# Mutating a minibinder against a Rugamonas universal stress protein

The target was a universal stress protein from Rugamonas.

Target sequence: MFTTILVPTDGSELSERAAHAAIEFARDCGAKVEVLAVWQSYPYSPYAEFGAVLDVEAYGKQMLAEAQQAAQRVADDAAEAGVPCTVHVVDSFSPYEEILKAAELYHCDLICMATHGRRGVGQLLLGSQTRLVTTHSPVPVLVYR

Starting binder sequence: SLEEAKEKFREALRNGRPGEVTPDKFGNPEVIVVYQPDKEIKLSPEQIEQLVKYFEKLIKESQ

In silico complex, binder last:
């Protein structure tokens, strides 16, 4: 039976719908949920090396707050459903690598994630992070559209 | 039929292939895919049945 489900979130509507569905599945399985929010403290820009970002500290505080709030919304949903839940917030430029590391570190036996994140979908394609997870995951991956 | 769809989904998972849920092609757009990546991940019979029950639940909710 499934016992520990990793639920990545970036705060997008699709990721929140995926997280909600994952929590309902975890309840049906009697599994616990590990919530992972990956954020960046430094804004990516083609001009970053030229000093285009003027207030990196304020940016980082905002991004951390948004990641914490996104993870907390999922945790609140888990609590409402009576599903045990732990939250993890990680600063990294590479969400897919953090997702794979968390699955191993927290002994997850399933990853539940959205087909794409904050970047929109022009077609019915997997987002780049989701595709990398589905290619490299050490456990099964349930993807929501 | 629903039972035929469940059996196809179950057999895909048993064989390490992606299990796909297309709840209803007549206006229910939810598609869920269970990927078993390049490593030979073996879902247990119990895990497969948990996923089959979930498949059935999603299809019933889409109708």
């Amino acid at each position: 039976m499934f016992t520990t489900i990793l639920v990545p979130t970036d705060g997008s509507e699709l990721s929140e719908r995926a997280a909600h569905a994952a929590i309902e599945f975890a309840r049906d399985c009697g599994a616990k949920v590990e919530v992972l929010a990956v954020w960046q403290s430094y804004p990516y820009s083609p001009y970053a090396e030229f000093g285009a970002v003027l207030d990196v500290e304020a940016y980082g505080k905002q991004m951390l707050a948004e990641a914490q709030q996104a993870a907390q919304r999922v945790a609140d949903d888990a609590a409402e459903a009576g599903v045990p839940c732990t939250v993890h917030v990680v600063d990294s430029f590479s969400p897919y690598e953090e997702i794979l590391k968390a699955a191993e570190l927290y002994h997850c036996d399933l990853i539940c994630m959205a087909t794409h994140g904050r970047r929109g979908v022009g077609q019915l394609l997997l987002g780049s992070q989701t595709r990398l997870v589905t290619t490299h995951s050490p456990v099964p991956v349930l993807v929501y559209r | 039929s629903l039972e035929e769809a469940k059996e196809k989904f179950r057999e895909a998972l048993r064989n390490g292939r992606p299990g796909e849920v297309t709840p209803d092609k007549f206006g229910n757009p939810e598609v869920i895919v269970v990927y078993q990546p390049d490593k030979e991940i073996k879902l247990s019979p119990e895990q497969i049945e948990q996923l089959v029950k979930y498949f059935e639940k999603l299809i019933k909710e889409s109708q």

All structures and binding outcomes here were predicted from modelled interfaces, not measured.

## Round 1

The Leu43→Phe, Leu51→Lys variant was predicted to leave the binder far less able to bind. In the starting design, loop residue Leu43 lay against target Phe2 and Pro140, and Leu51, in the second helix, met target Phe2 and Phe25. The variant could not be placed reliably, possibly because lysine brought a charge between those aromatic rings.

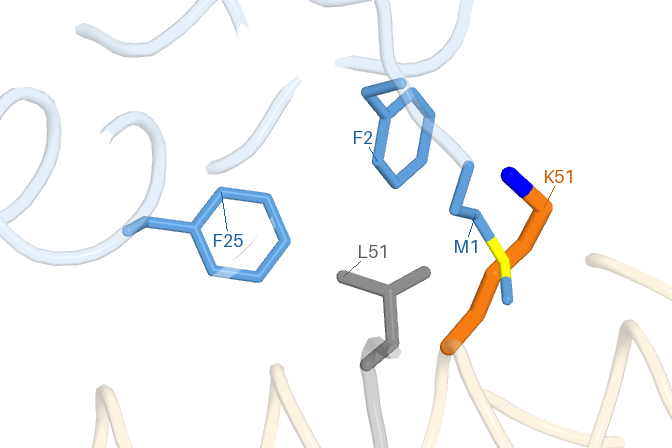
Leu51→Lys, with the old side chain gray, the new one orange, and target Met1, Phe2 and Phe25 blue. Here and below, any dashes link polar atoms that lie close in one sampled model; the text counts only contacts that most of the models share.

## Round 2

Gln50→Asn with Leu51→Ile made predicted binding weaker. The shorter Asn50 reached target Phe25 but lost glutamine's contact with target Met1 and its hydrogen bond to the Phe2 backbone. Ile51 kept target Phe2 and lost Phe25. Both mutations were conservative, suggesting that length and branching mattered along this helix.

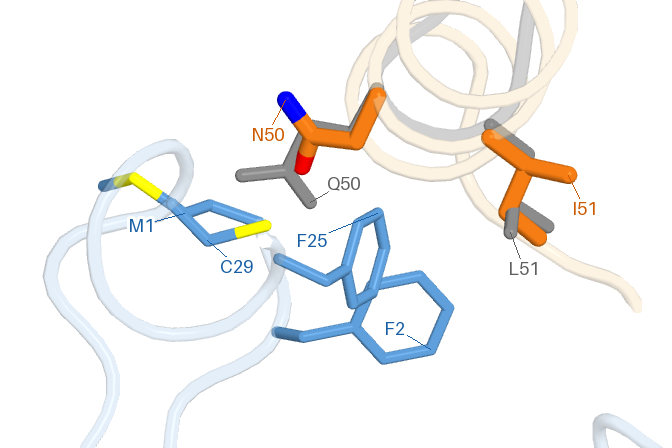
Gln50→Asn and Leu51→Ile beside target Met1, Phe2, Phe25 and Cys29.

## Round 3

Note on Tyr35→Leu with Leu51→Tyr: predicted binding went down sharply. Tyr35, on the binder's strand, had rested against target Thr134 and Val143 and shared a backbone hydrogen bond with Val141; leucine met only target Pro140. Tyr51 added target Leu142, but binder Leu43 and Gln50 lost packing against target Phe2. Disturbed strand pairing and crowding were both plausible causes.

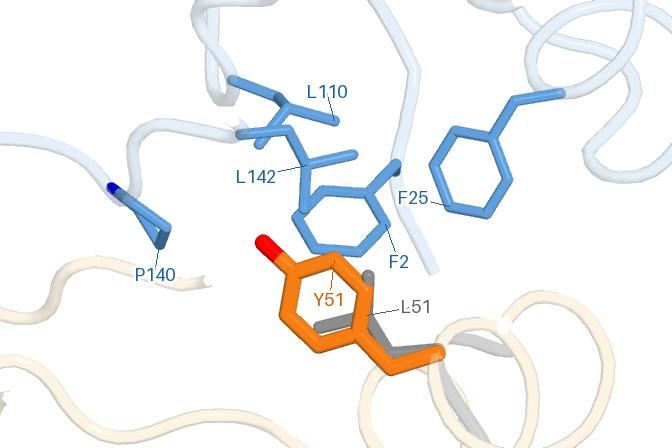
Leu51→Tyr among target Phe2, Phe25, Leu110, Pro140 and Leu142.

## Round 4

The Leu43→Ile, Tyr54→His variant was expected to bind about as well as the starting design, which remained the incumbent. Ile43 kept target Pro140 but lost Phe2. On the second helix, His54 gave up target Leu142 while preserving tyrosine's contacts with Phe25 and Tyr144, including the hydrogen bond to Tyr144. New contacts, among them binder Leu58 with target Tyr144, may have offset the losses.

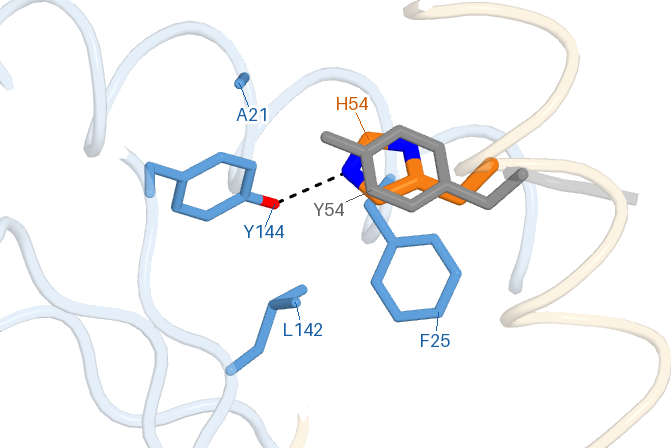
Tyr54→His with target Ala21, Phe25, Leu142 and Tyr144.

## Round 5

Gln47→Ile with Leu51→Pro made modelled binding much weaker. Gln47 had lain against target Met1 and Phe2, a helical turn from binder Leu51. No dependable arrangement of the complex emerged. Proline lacks the backbone hydrogen that a helix needs and may have distorted this one.

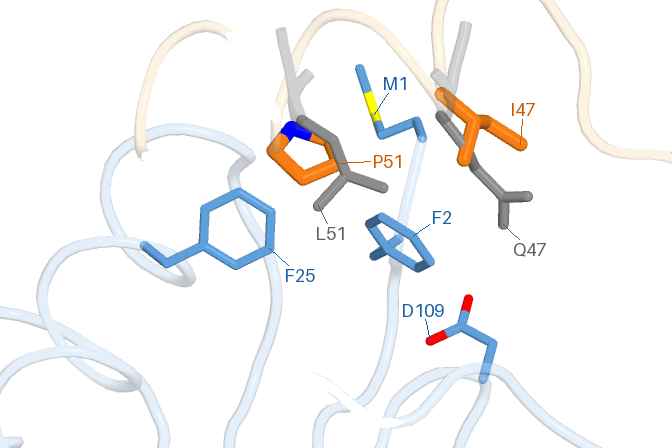
Gln47→Ile and Leu51→Pro near target Met1, Phe2, Phe25 and Asp109.

## Round 6

Note on Pro37→Asn with Gln47→Leu: computed binding went down. Pro37, just beyond the binder's strand, had sat against target Thr134 and Ser137, whereas asparagine only grazed target residues 135 to 137. Leu47 retained target Met1 and Phe2, but binder Leu43 lost target Phe2 and binder Leu51 lost target Phe25. Removing proline's rigidity may have loosened the fit.

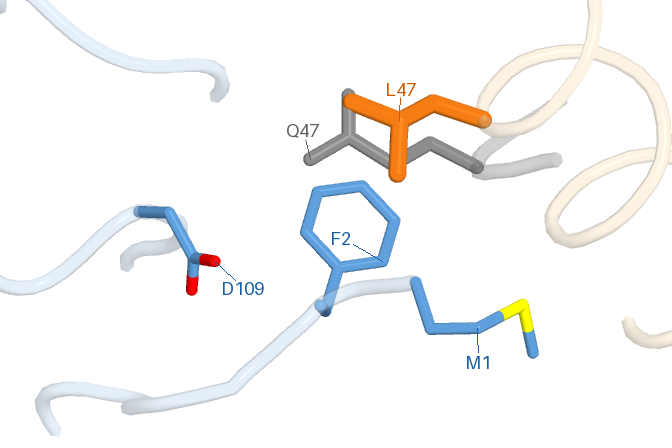
Gln47→Leu beside target Met1, Phe2 and Asp109.

## Round 7

The Leu43→Trp, Gln50→Ile variant was predicted to be less able to bind. Trp43 kept target Phe2 and Pro140, though binder Ile41 came away from target Pro138 and Val139. Ile50 met target Phe2 and Phe25 but lost Met1, Cys29 and the hydrogen bond to the Phe2 backbone. Added hydrophobic bulk apparently could not make up for those losses.

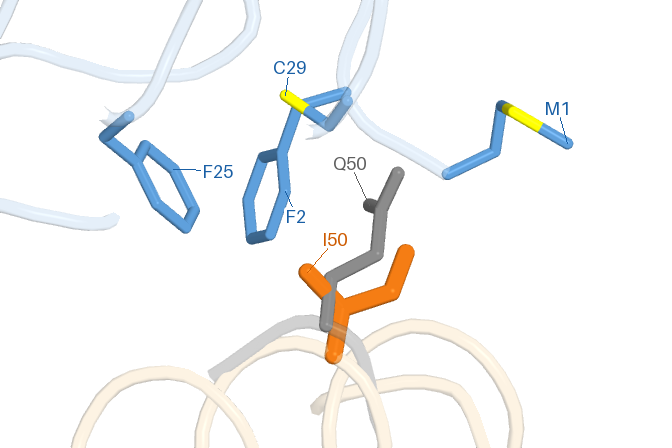
Gln50→Ile with target Met1, Phe2, Phe25 and Cys29.

## Round 8

Together, Ile32→Asn, Val33→Trp, Lys39→His and Tyr54→Leu made predicted binding weaker. On the binder's strand, Asn32 lost isoleucine's contacts with target Leu142 and Tyr144 and took over position 33's backbone bond to target Val143. Trp33 instead met target Leu110, Pro140 and Leu142, suggesting that the strand had slipped. His39 only brushed the target, and Leu54 kept just target Phe25, without the hydrogen bond to Tyr144.

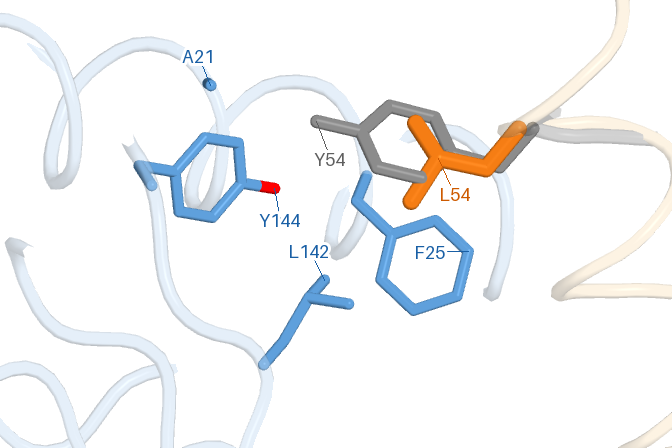
Tyr54→Leu beside target Ala21, Phe25, Leu142 and Tyr144.

## Round 9

Note on Ile41→Val with Leu51→Gly: modelled binding fell steeply. In the binder's loop, Val41 held target Val139 and Pro140 but lost Pro138. Gly51 made no lasting contact, and binder Tyr54 lost its packing with target Tyr144. The gap left beside target Phe2 and Phe25 was probably the larger cost.

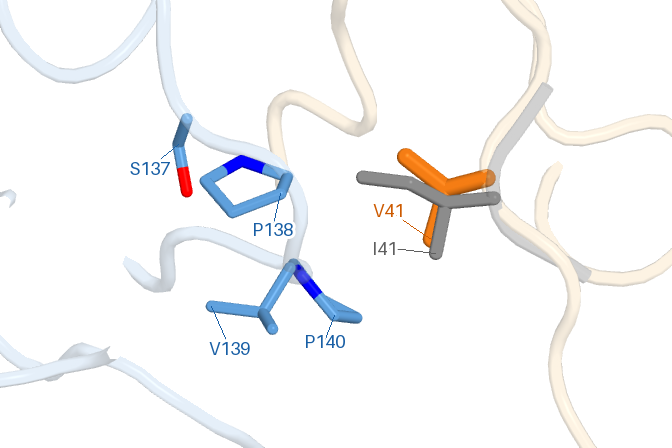
Ile41→Val with target Ser137, Pro138, Val139 and Pro140.

## Round 10

The variant with Lys39→Tyr, Ile41→Met, Gln47→Tyr and Tyr54→Leu was expected to bind less well. Position 39 still had no stable partner, and Tyr47 preserved contact with target Met1 and Phe2. The likelier costs were Met41, which let go of target residues 138 to 140, and Leu54, which kept target Phe25 and Leu142 but could not hydrogen-bond to Tyr144.

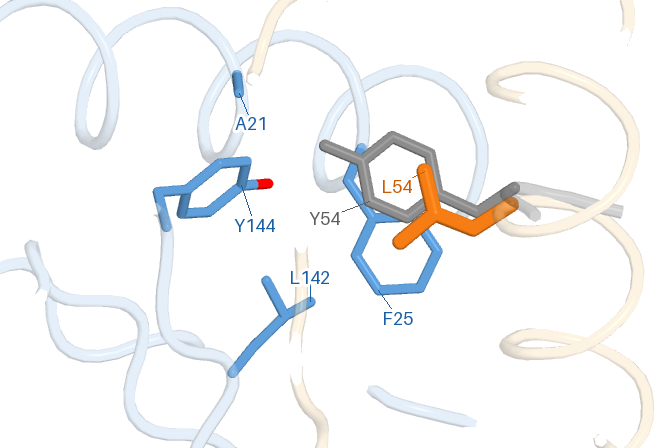
Tyr54→Leu among target Ala21, Phe25, Leu142 and Tyr144.

## Round 11

Gln36→Leu with Tyr54→His made predicted binding stronger, and this design became the incumbent. Gln36 had lacked a stable contact, while leucine settled against the nonpolar ring of target Pro140. His54 lost target Leu142 but kept Phe25 and the Tyr144 hydrogen bond. Binder Glu30 and Lys57 gained salt bridges to target Arg145 and Glu24, respectively. Since His54 had brought no net gain in round 4, Leu36 seemed the likelier contributor, though neither was tested alone.

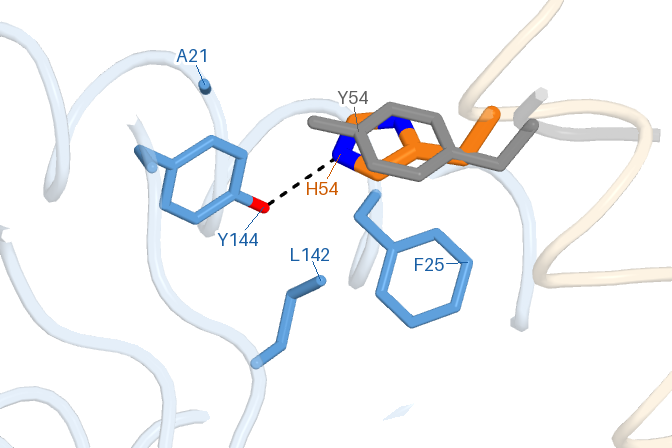
Tyr54→His beside target Ala21, Phe25, Leu142 and Tyr144.

## Round 12

Note on Val31→Ile, Glu46→Phe, Leu51→Ala and His54→Phe: computed binding dropped far below the incumbent's. Ile31 retained the backbone bond to target Arg145, and Phe46 still met target Met1. Ala51, however, lost target Phe2 and scarcely reached Phe25. Phe54 lay against target Ala21, Glu24 and Phe25, and both it and binder Leu58 lost target Tyr144. Poorer coverage of these aromatic residues probably explained the drop.

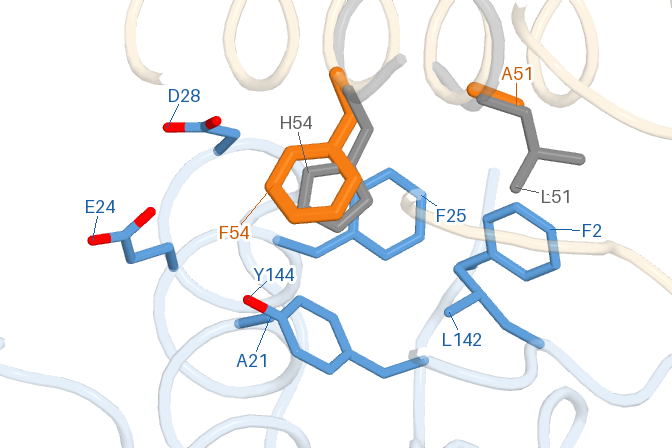
His54→Phe and Leu51→Ala with target residues including Phe2, Ala21, Glu24, Phe25 and Tyr144.

## Round 13

The Gln47→Gly, Leu58→Asp variant was predicted to leave the binder much less able to bind. Gly47 only skimmed target Met1 and Phe2, and Asp58 lost leucine's contact with target Tyr144. The salt bridges to target Arg145 and Glu24 also disappeared. Glycine may have destabilized the helix, and a charged aspartate likely suited the tyrosine ring poorly.

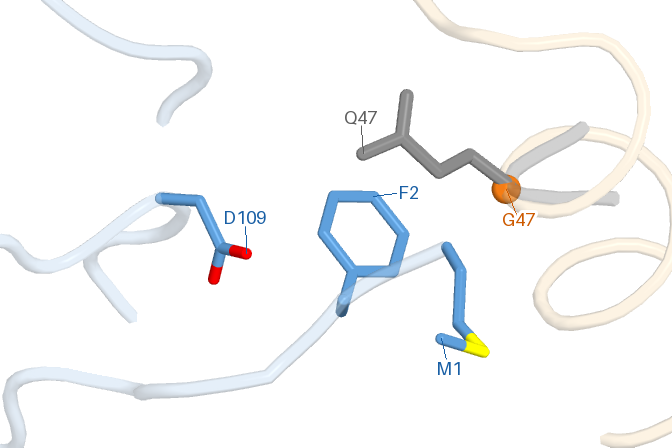
Gln47→Gly near target Met1, Phe2 and Asp109.

## Round 14

Arg14→Gln with Glu30→Asp made essentially no difference to modelled binding, and the incumbent stayed. Position 14, in the binder's first helix, had no stable target contact in either form. The shorter Asp30 lost this loop's salt bridge and only brushed target Arg145, suggesting that the bridge contributed little.

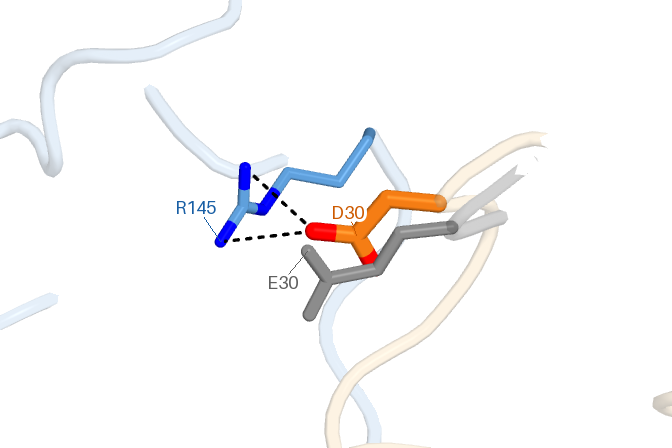
Glu30→Asp beside target Arg145.

## Round 15

Note on Glu30→Lys, Ile32→Arg, Ile41→Leu and Glu61→Asp: predicted binding went down. Arg32 left target Leu142 and Tyr144 and sat near the similarly charged Arg145. Backbone bonds to target Arg145 and Val143 now came from binder positions 30 and 32, hinting at another strand slip. Leu41 merely grazed target Pro138. Asp61 avoided glutamate's closeness to target Glu24, but any relief from repulsion was apparently outweighed.

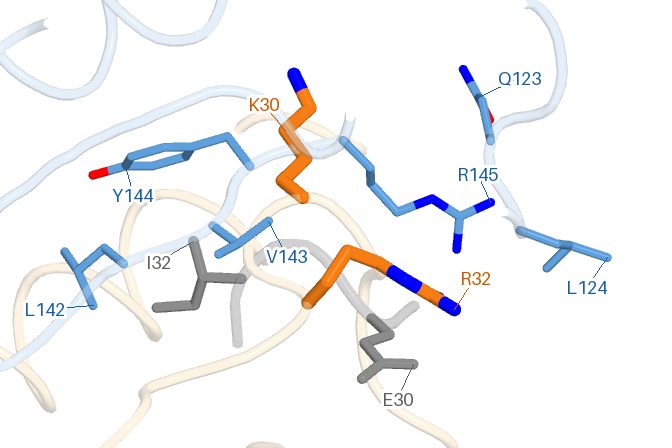
Ile32→Arg and Glu30→Lys with target residues including Leu142, Val143, Tyr144 and Arg145.

## Round 16

The variant with Val31→Glu, Val33→Ala, Ile41→Met and Gln47→Leu was expected to be less able to bind. Glu31 and Ala33 preserved the backbone bonds to target Arg145 and Val143, and Leu47 still met target Met1 and Phe2. Met41 kept only target Pro140, binder Leu43 lost that proline, and binder Gln50 lost its hydrogen bond to target Phe2. These scattered losses may have added up.

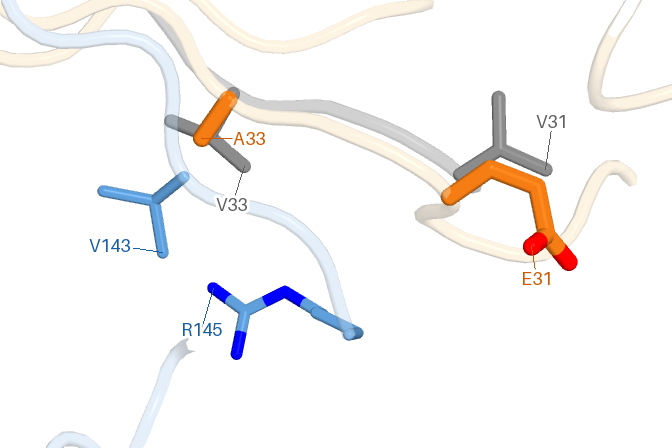
Val33→Ala and Val31→Glu alongside target Val143 and Arg145.

## Round 17

Glu30→Gln with Glu61→Gln left computed binding about the same, and neither was kept. Gln30 still touched target Arg145 without a salt bridge. Gln61 removed a negative charge near target Glu24, while binder Lys57 lost its bridge to that residue. These charge interactions seemed either minor or mutually offsetting.

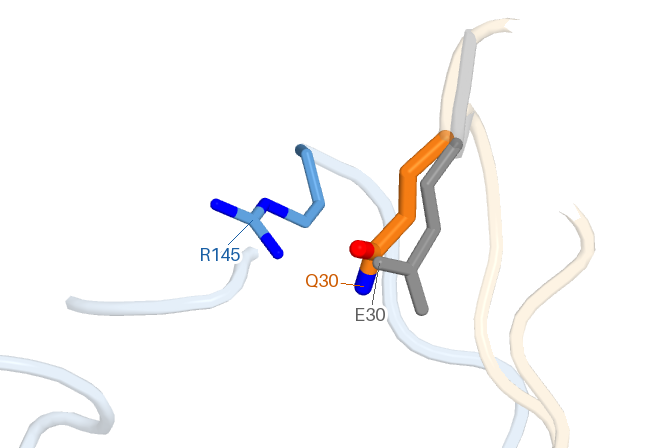
Glu30→Gln beside target Arg145.

## Round 18

Note on Leu36→Glu with Leu51→Phe: modelled binding went down. Glu36 lost target Pro140, consistent with that ring preferring a nonpolar partner. Phe51 kept target Phe2 and Phe25 and added Leu110 and Leu142. The wider contact either fitted less comfortably or failed to repay the loss at position 36.

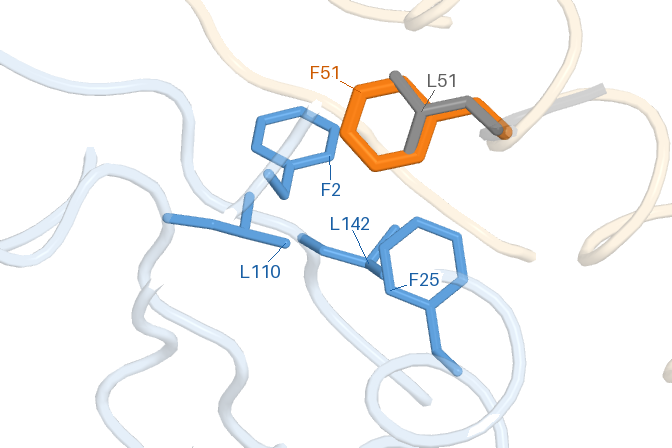
Leu51→Phe among target Phe2, Phe25, Leu110 and Leu142.

## Round 19

The variant with Glu30→Asp, Val33→Gln, Asp38→Lys and Lys57→Asn was predicted to be better able to bind and became the incumbent. Asp30 held the salt bridge to target Arg145 this time, and Gln33 kept the backbone bond to target Val143. Position 38 remained without a stable contact, and Asn57 gave up the bridges to target Glu24 and Asp28. Binder Pro37 shifted from target Ser137 to Pro138 and Pro140, and binder His54 gained target Ala21, while binder Ile41 and Leu43 lost contacts. These changes did not clearly explain the gain.

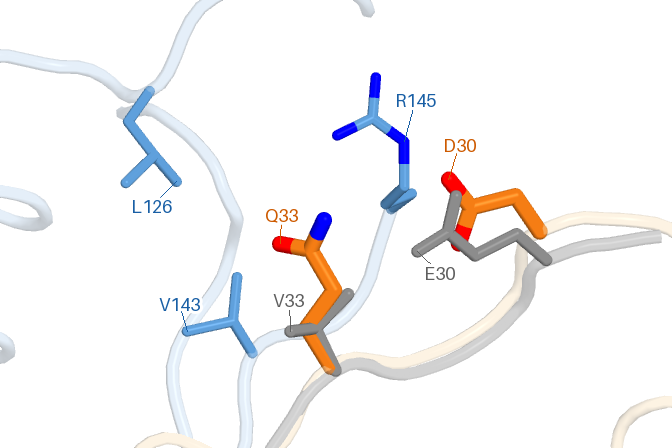
Val33→Gln and Glu30→Asp with target Leu126, Val143 and Arg145.

## The final design and what the target wants

The round 19 design was the best overall, with far better predicted binding than the start and a confidently modelled interface. It carried Gln36→Leu and Tyr54→His from round 11, plus Glu30→Asp, Val33→Gln, Asp38→Lys and Lys57→Asn.

Final binder sequence: SLEEAKEKFREALRNGRPGEVTPDKFGNPDVIQVYLPKKEIKLSPEQIEQLVKHFENLIKESQ

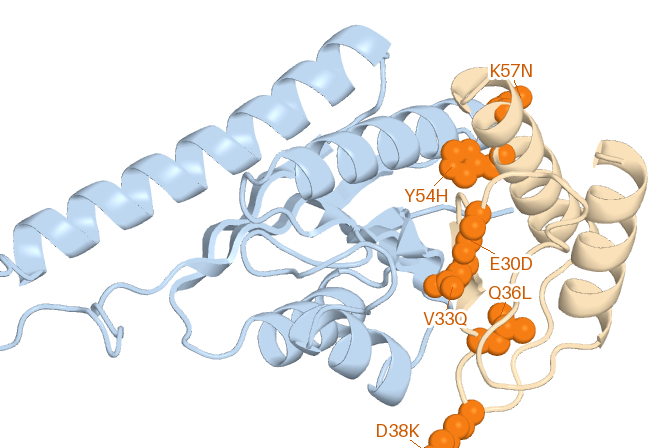
The final complex, with the target pale blue, the binder pale orange and side chains that differ from the start as orange spheres.

Because mutations always came in groups, preferences at single positions remained inferences. The predictions favored a binder strand pairing through the backbone of positions 31, 33 and 35 with target Arg145, Val143 and Val141. Along it, they favored nonpolar Ile32 against target Leu142 and Tyr144, aromatic Tyr35 against target Thr134 and Val143, and nonpolar Leu36 and Pro37 around target Pro140.

On the binder's second helix, they favored leucine at 51 against target Phe2 and Phe25, since every variant replacing it fared worse. They also favored glutamines at 47 and 50 by target Met1 and Phe2, a hydrogen-bonding ring such as histidine or tyrosine at 54, and Leu58 joining that ring against target Tyr144. Salt bridges from binder positions 30 and 57 appeared dispensable. The predictions argued against shrinking, enlarging or charging position 51, putting glycine or proline in this helix, making position 32 polar, and giving position 54 a purely hydrophobic side chain.